Mutations in a minibinder designed against the AIM2 HIN-200 domain

The site considered here, on the HIN-200 domain of the human interferon-inducible protein AIM2, posed a problem of mixed chemistry. Its strands and loops presented basic and acidic side chains alongside a few nonpolar ones. Charged groups are well solvated by water, so a binder that covers such a surface has to offer suitable partners in exchange for the water it displaces.

The target sequence was: MVAQQESIREGFQKRCLPVMVLKAKKPFTFETQEGKQEMFHATVATEKEFFFVKVFNTLLKDKFIPKRIIIIARYYRHSGFLEVNSASRVLDAESDQKVNVPLNIIRKAGETPKINTLQTQPLGTIVNGLFVVQKVTEKKKNILFDLSDNTGKMEVLGVRNEDTMKCKEGDKVRLTFFTLSKNGEKLQLTSGVHSTIKVI

The starting design, a helical minibinder of 85 residues, was: MELRERHLRLYARFLREFARKNPAVFRRPDSEDSFLLVKHRYYPAQKEFLVENGLSEEEAEEFLDELEDEQRKVYSRIRKEVLSQ

The two are predicted to dock like this:
Amino acid sequence: MVAQQESIREGFQKRCLPVMVLKAKKPFTFETQEGKQEMFHATVATEKEFFFVKVFNTLLKDKFIPKRIIIIARYYRHSGFLEVNSASRVLDAESDQKVNVPLNIIRKAGETPKINTLQTQPLGTIVNGLFVVQKVTEKKKNILFDLSDNTGKMEVLGVRNEDTMKCKEGDKVRLTFFTLSKNGEKLQLTSGVHSTIKVI
Amino acid sequence: MELRERHLRLYARFLREFARKNPAVFRRPDSEDSFLLVKHRYYPAQKEFLVENGLSEEEAEEFLDELEDEQRKVYSRIRKEVLSQ
């Protein structure tokens, strides 16, 4: 169980948050009932923790440059990630603003969790990582990957698309914003509308 | 109540002093960016004042969250004064 900060309430945040950008991924489109929309994923950190971020305003991509210090305002805190949307503001930090991110936080932010560690995490936990595919099973509406590492096995239930359909045994998949769940007794990761899979 | 009024008076004084020292921030075309930068810069002093007046850090943070709309009104007034000079 990864402990959450007790003093930080979920929902809209009025306090500005100075962070260092650790990573920002290429924008992508996703489908909603109102049509196609764009977003990108990012990872940011304070001096004490890192945050996965969903950014729904792709004009902000120029602000999310690795190692840059930025100030995020008018954002939402969710369980496991921050939401930066069209009402949010992202400002360049003044030259005297410091965010000294310890190396262990940078490493934790980029780490792929071990499968046996995921067995002890609450359902709904957000999982990001790079995993080796052992088996691919095509289903009617989706695609199932059997993944393994030296600590265990799990399933990933993903979307059928041109990228995932190319995946073969031995390939690696980079998963972003997948959700921990179970199918019966089996550990499973499931995709949502904001999840991405990249076959390496 | 008294603390609220004392804080807003202190905030107005701070804004005028900040504007003298940092006129470019107040003259930015986007007033929301200007407000947010000033808010970020002043926030530690606001917390310190409230803690010195008996609030915990958590209570000070909640106080400032609840006061934001009034702070925006004060900020807008001072910004108009600064820009009219």

All structures and effects on binding were computed rather than measured, each outcome reflecting how a structure prediction model judged the interface. Every variant was made from and compared with the working design, meaning the best design up to that point.

The first variant changed binder aspartate 30 to tryptophan in a loop, aspartate 33 to isoleucine in helix 3, and glutamate 61 to serine in helix 4. The starting design could not be placed reliably on the target, so none of its residues had assignable contacts. The variant ranked worse. It had lost three negative charges, but its placement was also uncertain and no single mutation could be blamed.

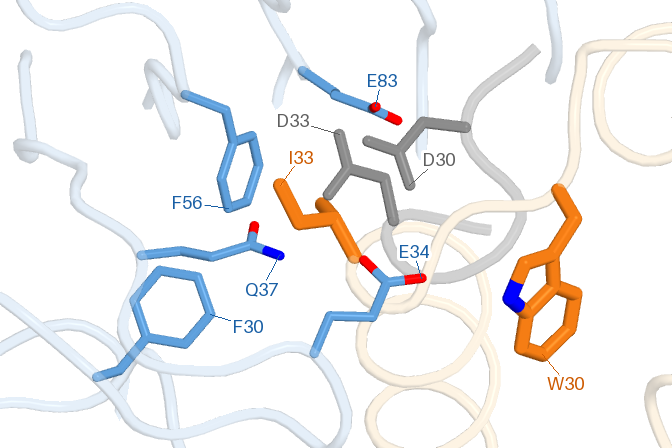
Binder aspartate 33 to isoleucine and aspartate 30 to tryptophan, with the earlier binder overlaid on the new pose, old side chains in gray, new ones in orange, and target Phe30, Glu34, Gln37, Phe56 and Glu83 in blue. The close-ups each come from a single predicted structure, whose polar contacts are dashed; the text counts only contacts that most of the models share.

Another variant changed binder aspartate 30 to glutamate and, in helix 3, aspartate 33 to tyrosine and tyrosine 43 to tryptophan, all at positions without known partners. These mutations were predicted to weaken binding. Each enlarged a side chain, but no defined interface emerged to explain the loss.

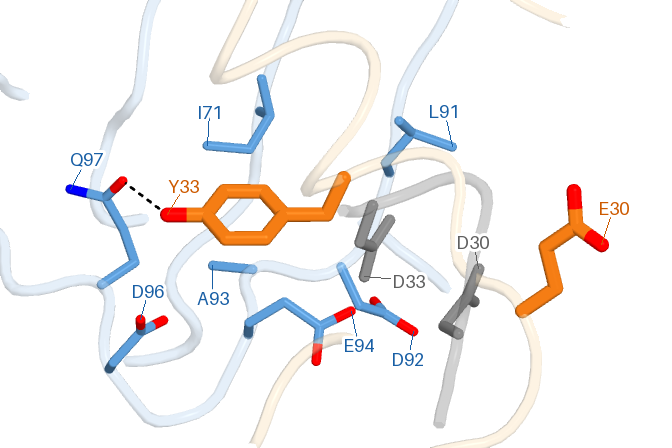
Binder aspartate 33 to tyrosine and aspartate 30 to glutamate, with the earlier binder overlaid on the new pose and target residues including Ile71, Leu91, Glu94 and Asp96.

Mutating binder glutamate 68 to isoleucine replaced a helix 4 acid of unknown contacts with a nonpolar residue. Predicted affinity decreased slightly, and the pose stayed unresolved. A beta-branched side chain may have suited the helix less well.

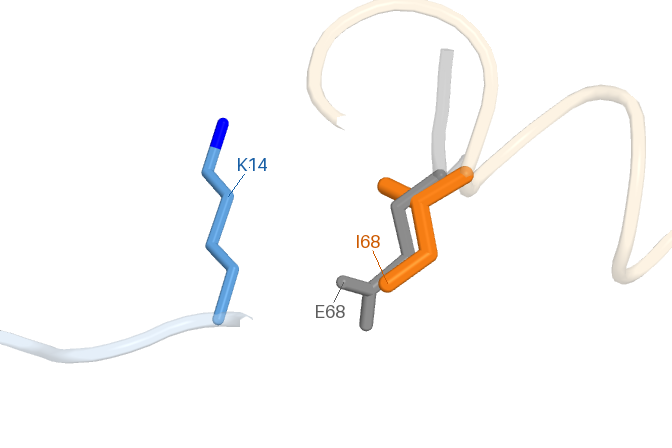
Binder glutamate 68 to isoleucine, shown with target Lys14.

In helix 3, the mutation of binder histidine 40 to phenylalanine kept a flat ring but removed its ability to form hydrogen bonds. By the model, this variant was less likely to bind. The ring nitrogens may have mattered, although neither design was placed well enough to identify a partner.

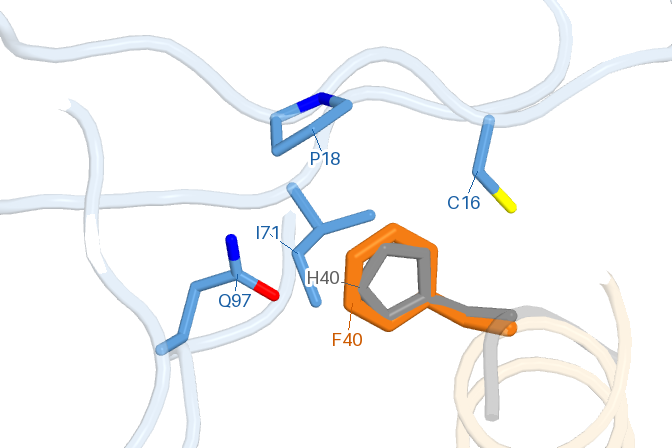
Binder histidine 40 to phenylalanine, shown with target Cys16, Pro18, Ile71 and Gln97.

At the neighboring position, whose contacts were also unknown, the mutation was binder arginine 41 to histidine. It ranked worse and gave no dependable pose. Histidine is shorter than arginine and mostly neutral, so lost reach or positive charge was a plausible cause.

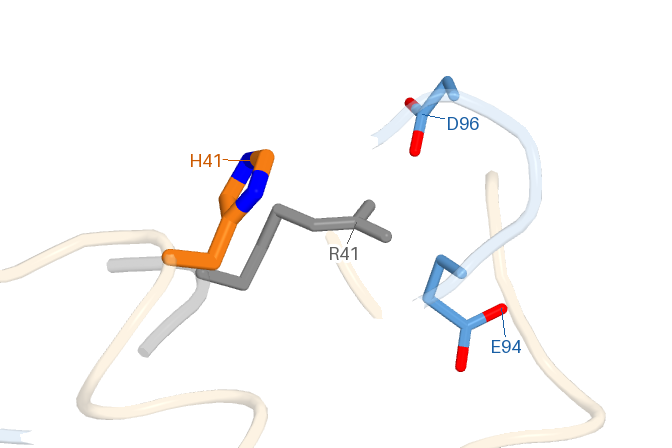
Binder arginine 41 to histidine, shown with target Glu94 and Asp96.

Changing binder lysine 73 to glutamate reversed a charge in helix 4 that had no identified partner. Predicted affinity was essentially unchanged, and the mutation was not kept. The pose remained uncertain, but tolerance of a charge reversal suggested a position of little importance to the interface.

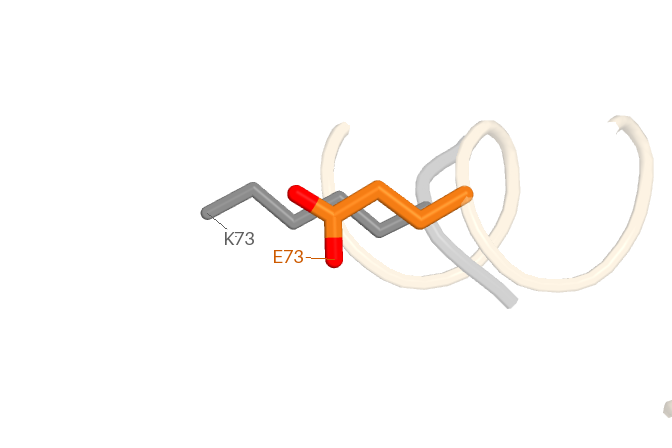
Binder lysine 73 to glutamate, with no target residue near enough to draw.

The mutation of binder leucine 37 to histidine put a polar ring in place of an aliphatic side chain in helix 3. This was predicted to weaken binding. No contacts could be assigned before or after, so a preference for a nonpolar residue here was only an inference.

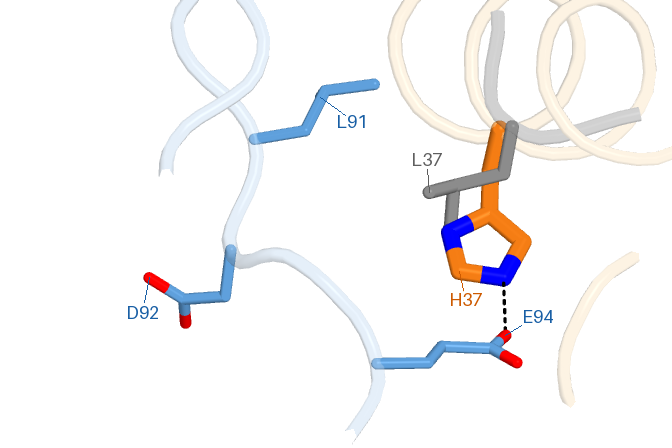
Binder leucine 37 to histidine, shown with target Leu91, Asp92 and Glu94.

The loop was then altered alone, by mutating binder aspartate 30 to tyrosine. The variant ranked worse, with no reliable contacts to explain why. Aspartate often stabilizes turns and helix starts, a role that tyrosine, like the earlier tryptophan and glutamate, might have filled less well.

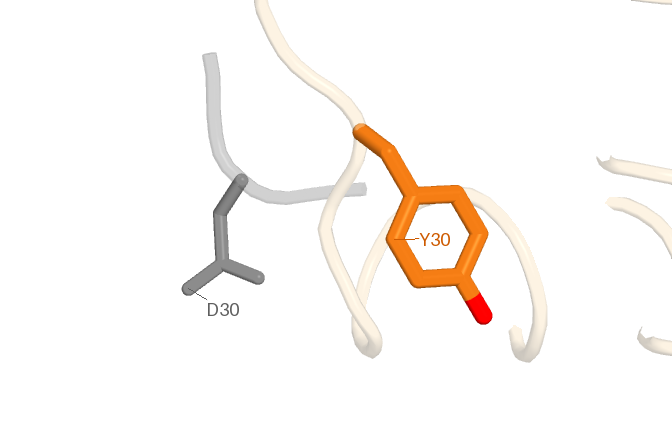
Binder aspartate 30 to tyrosine, with the earlier binder overlaid on the new pose and no target residue near enough to draw.

Three helix 3 residues without established contacts changed together: binder lysine 39 to tyrosine, histidine 40 to leucine, and tyrosine 43 to aspartate. The model judged the result less likely to bind and did not settle on a pose. This agreed with the earlier cost of replacing His40, but the three effects could not be separated.

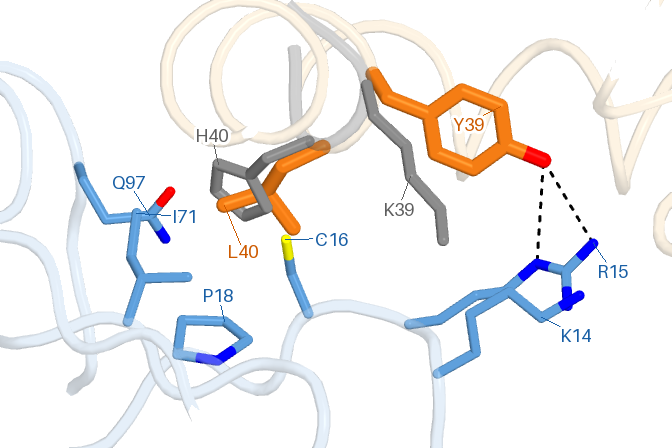
Binder histidine 40 to leucine and lysine 39 to tyrosine, shown with target Lys14, Arg15, Cys16, Pro18, Ile71 and Gln97.

The next variant combined binder arginine 41 to lysine in helix 3 with glutamate 61 to arginine and glutamate 68 to glutamine in helix 4. Predicted affinity decreased. Helix 4 had become more positive, but without a trustworthy pose for either design the loss could not be traced to a contact.

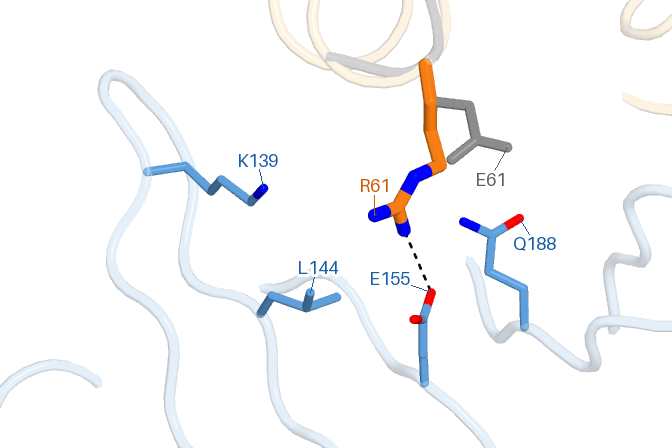
Binder glutamate 61 to arginine, with the earlier binder overlaid on the new pose and target Lys139, Leu144, Glu155 and Gln188.

Binder aspartate 33 to tyrosine, histidine 40 to asparagine, and arginine 41 to tyrosine together removed two charges from helix 3. This variant ranked worse, and its position was as undefined as that of its parent. The result fitted the losses from single mutations at positions 40 and 41 without showing which change was responsible.

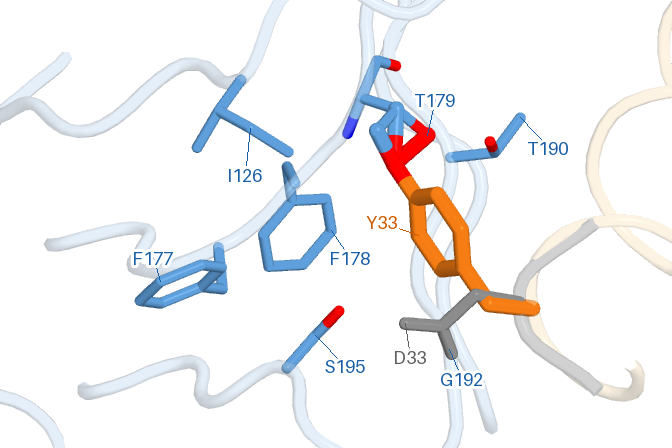
Binder aspartate 33 to tyrosine, with the earlier binder overlaid on the new pose and target residues including Ile126, Phe177, Phe178 and Thr179.

In helix 2, mutating binder alanine 24 to serine added a hydroxyl group at a position with no assignable contacts. The variant ranked slightly better and became the working design. The binder could now be placed on the target, with Ser24 just grazing target Glu94. So marginal a contact did not explain the gain, which may have been indirect.

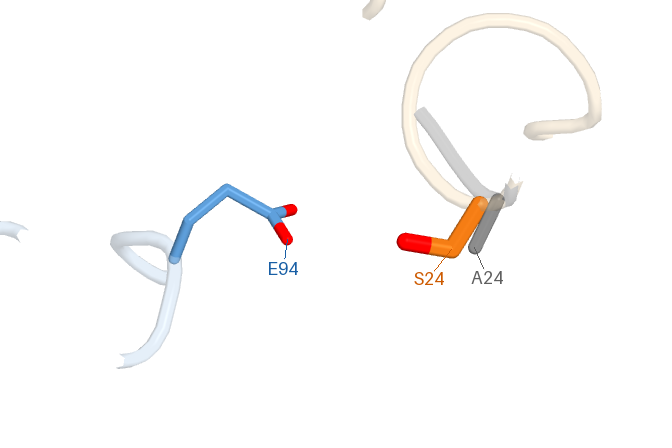
Binder alanine 24 to serine, with the earlier binder overlaid on the new pose and target Glu94.

With Ser24 retained, the next mutation was binder lysine 39 to phenylalanine, at a helix 3 position that only brushed target Lys14. It was predicted to weaken binding, and the defined pose was lost. A rigid, nonpolar ring probably suited this polar target loop less well than a flexible lysine capable of hydrogen bonding.

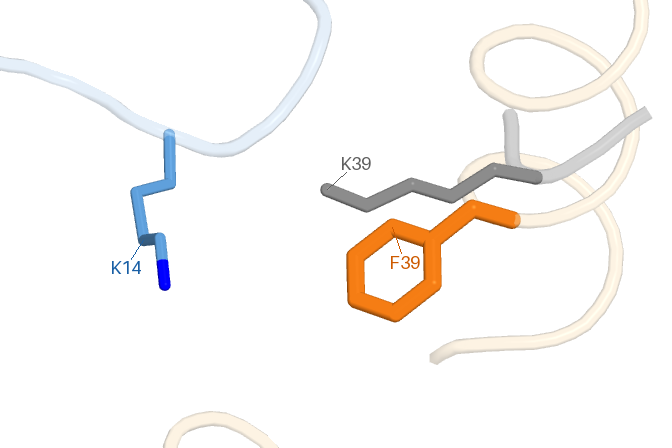
Binder lysine 39 to phenylalanine, shown with target Lys14.

Binder arginine 41 to lysine was then tested alone. In the working design, the arginine formed a salt bridge with target Asp96. Predicted affinity increased slightly, and Lys41 was carried forward with Ser24. The lysine kept the salt bridge, while binder Asp65 gained a backbone hydrogen bond to target Lys14. The smaller cation may have let the binder settle a little differently. The same mutation had been part of an unfavorable triple variant, where its companions or the absence of Ser24 may have masked the benefit.

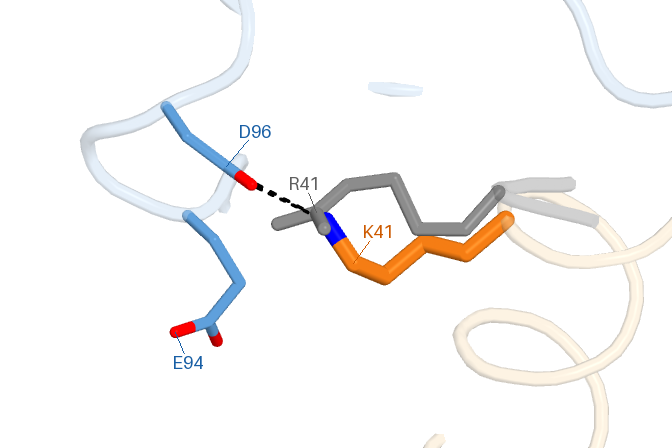
Binder arginine 41 to lysine, shown with target Glu94 and Asp96.

Another variant changed binder tyrosine 43 to glutamate and lysine 47 to tyrosine in helix 3, along with glutamate 68 to tyrosine in helix 4. Tyr43 had rested against target Arg15, Lys47 had held a positive charge close to that same arginine, and Glu68 had made only glancing contact with target Lys14 and Arg74. The variant ranked far better and became the working design, with all three mutations kept.

Binder Glu43 now lay against target Arg15 and Cys16 and formed a hydrogen bond with the Cys16 backbone. Binder Tyr47 packed against target Arg15, while Tyr68 lay against target Lys14 and formed a hydrogen bond with target Arg74. Elsewhere, binder Leu37 shifted from target Glu94 to Leu91, binder Lys39 gained contact with target Cys16, and binder His40 lost contact with target Pro18. Binder Glu61 gave up a salt bridge with target Arg15 and came to rest against Arg9. Relief of charge repulsion and better packing around the basic side chains probably contributed, although this variant alone could not apportion the gain.

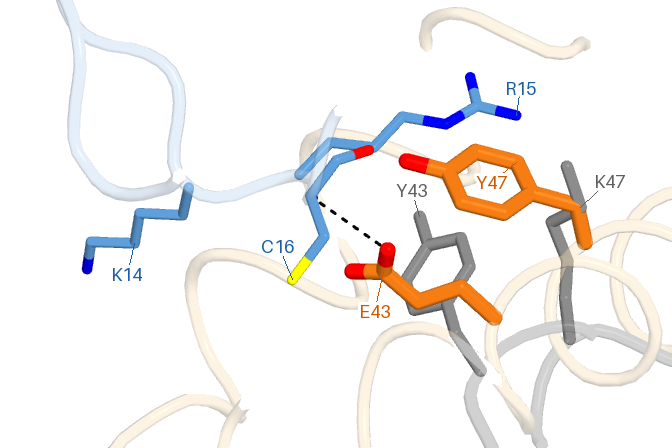
Binder tyrosine 43 to glutamate and lysine 47 to tyrosine, shown with target Lys14, Arg15 and Cys16.

Mutating binder tyrosine 47 to lysine replaced the ring that lay against target Arg15 with the original residue, leaving Glu43 and Tyr68 in place. By the model, this variant was far less likely to bind, and it was discarded. It could no longer be positioned reliably. The reversion showed that the predicted gain depended on Tyr47 in this background, though not that Tyr47 was sufficient. Lysine probably both restored the repulsion and removed a flat surface well suited to arginine.

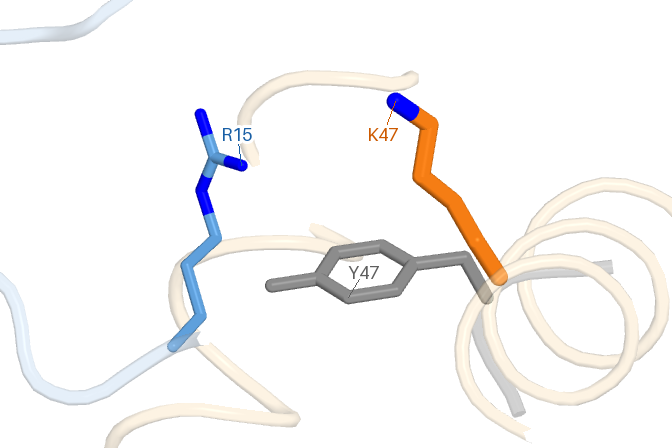
Binder tyrosine 47 to lysine, shown with target Arg15.

The best design overall carried alanine 24 to serine, arginine 41 to lysine, tyrosine 43 to glutamate, lysine 47 to tyrosine, and glutamate 68 to tyrosine. It ranked far better than the starting design, and its interface was predicted with moderate confidence.

Its sequence was: MELRERHLRLYARFLREFARKNPSVFRRPDSEDSFLLVKHKYEPAQYEFLVENGLSEEEAEEFLDELYDEQRKVYSRIRKEVLSQ

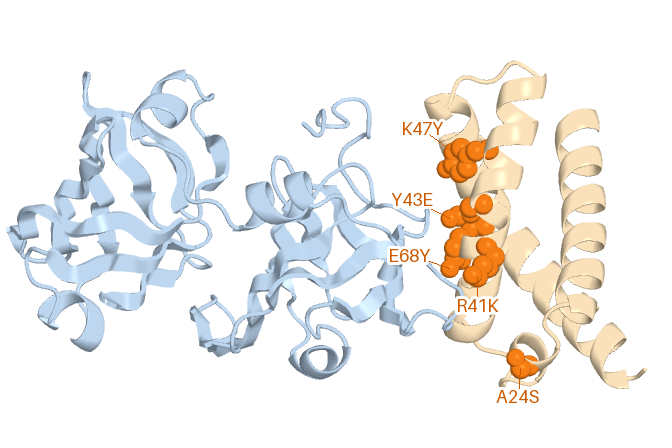
The whole final complex, with the target in pale blue, the binder in pale orange, and side chains that differ from the starting design as orange spheres.

The predictions favored a binder that met the target's basic residues with aromatic and acidic side chains from helices 3 and 4. The clearest preference was for tyrosine at binder position 47, against target Arg15. Glutamate at 43, bonded to the target Cys16 backbone, and tyrosine at 68, contacting target Lys14 and Arg74, belonged to the favored combination but were never tested alone. Binder Glu57 formed a salt bridge with target Arg15, binder Glu61 and Asp65 with target Arg9, and binder Asp33 with target Arg89.

Opposite the target's acidic loop, the favored design presented long, positive side chains: binder Arg28 paired with target Glu94, and binder Lys41 paired with target Asp96 while hydrogen bonding to Gln97. Aliphatic residues covered the strands, with binder Leu36 against target Ala73 and Arg89 and binder Leu37 against target Leu91. Two positions combined packing with hydrogen bonding. Binder Lys39 touched target Cys16 and bonded to the Lys14 backbone, and binder His40 touched target Cys16 and Ile71 and bonded to Gln97. Serine at binder position 24 was mildly favored for no evident reason.

The predictions argued most strongly against lysine at binder position 47, beside target Arg15, and also against phenylalanine at 39. Tyrosine at 30, histidine at 37 or 41, phenylalanine at 40 and, slightly, isoleucine at 68 were disfavored as well, although those comparisons were between designs whose placement on the target was uncertain.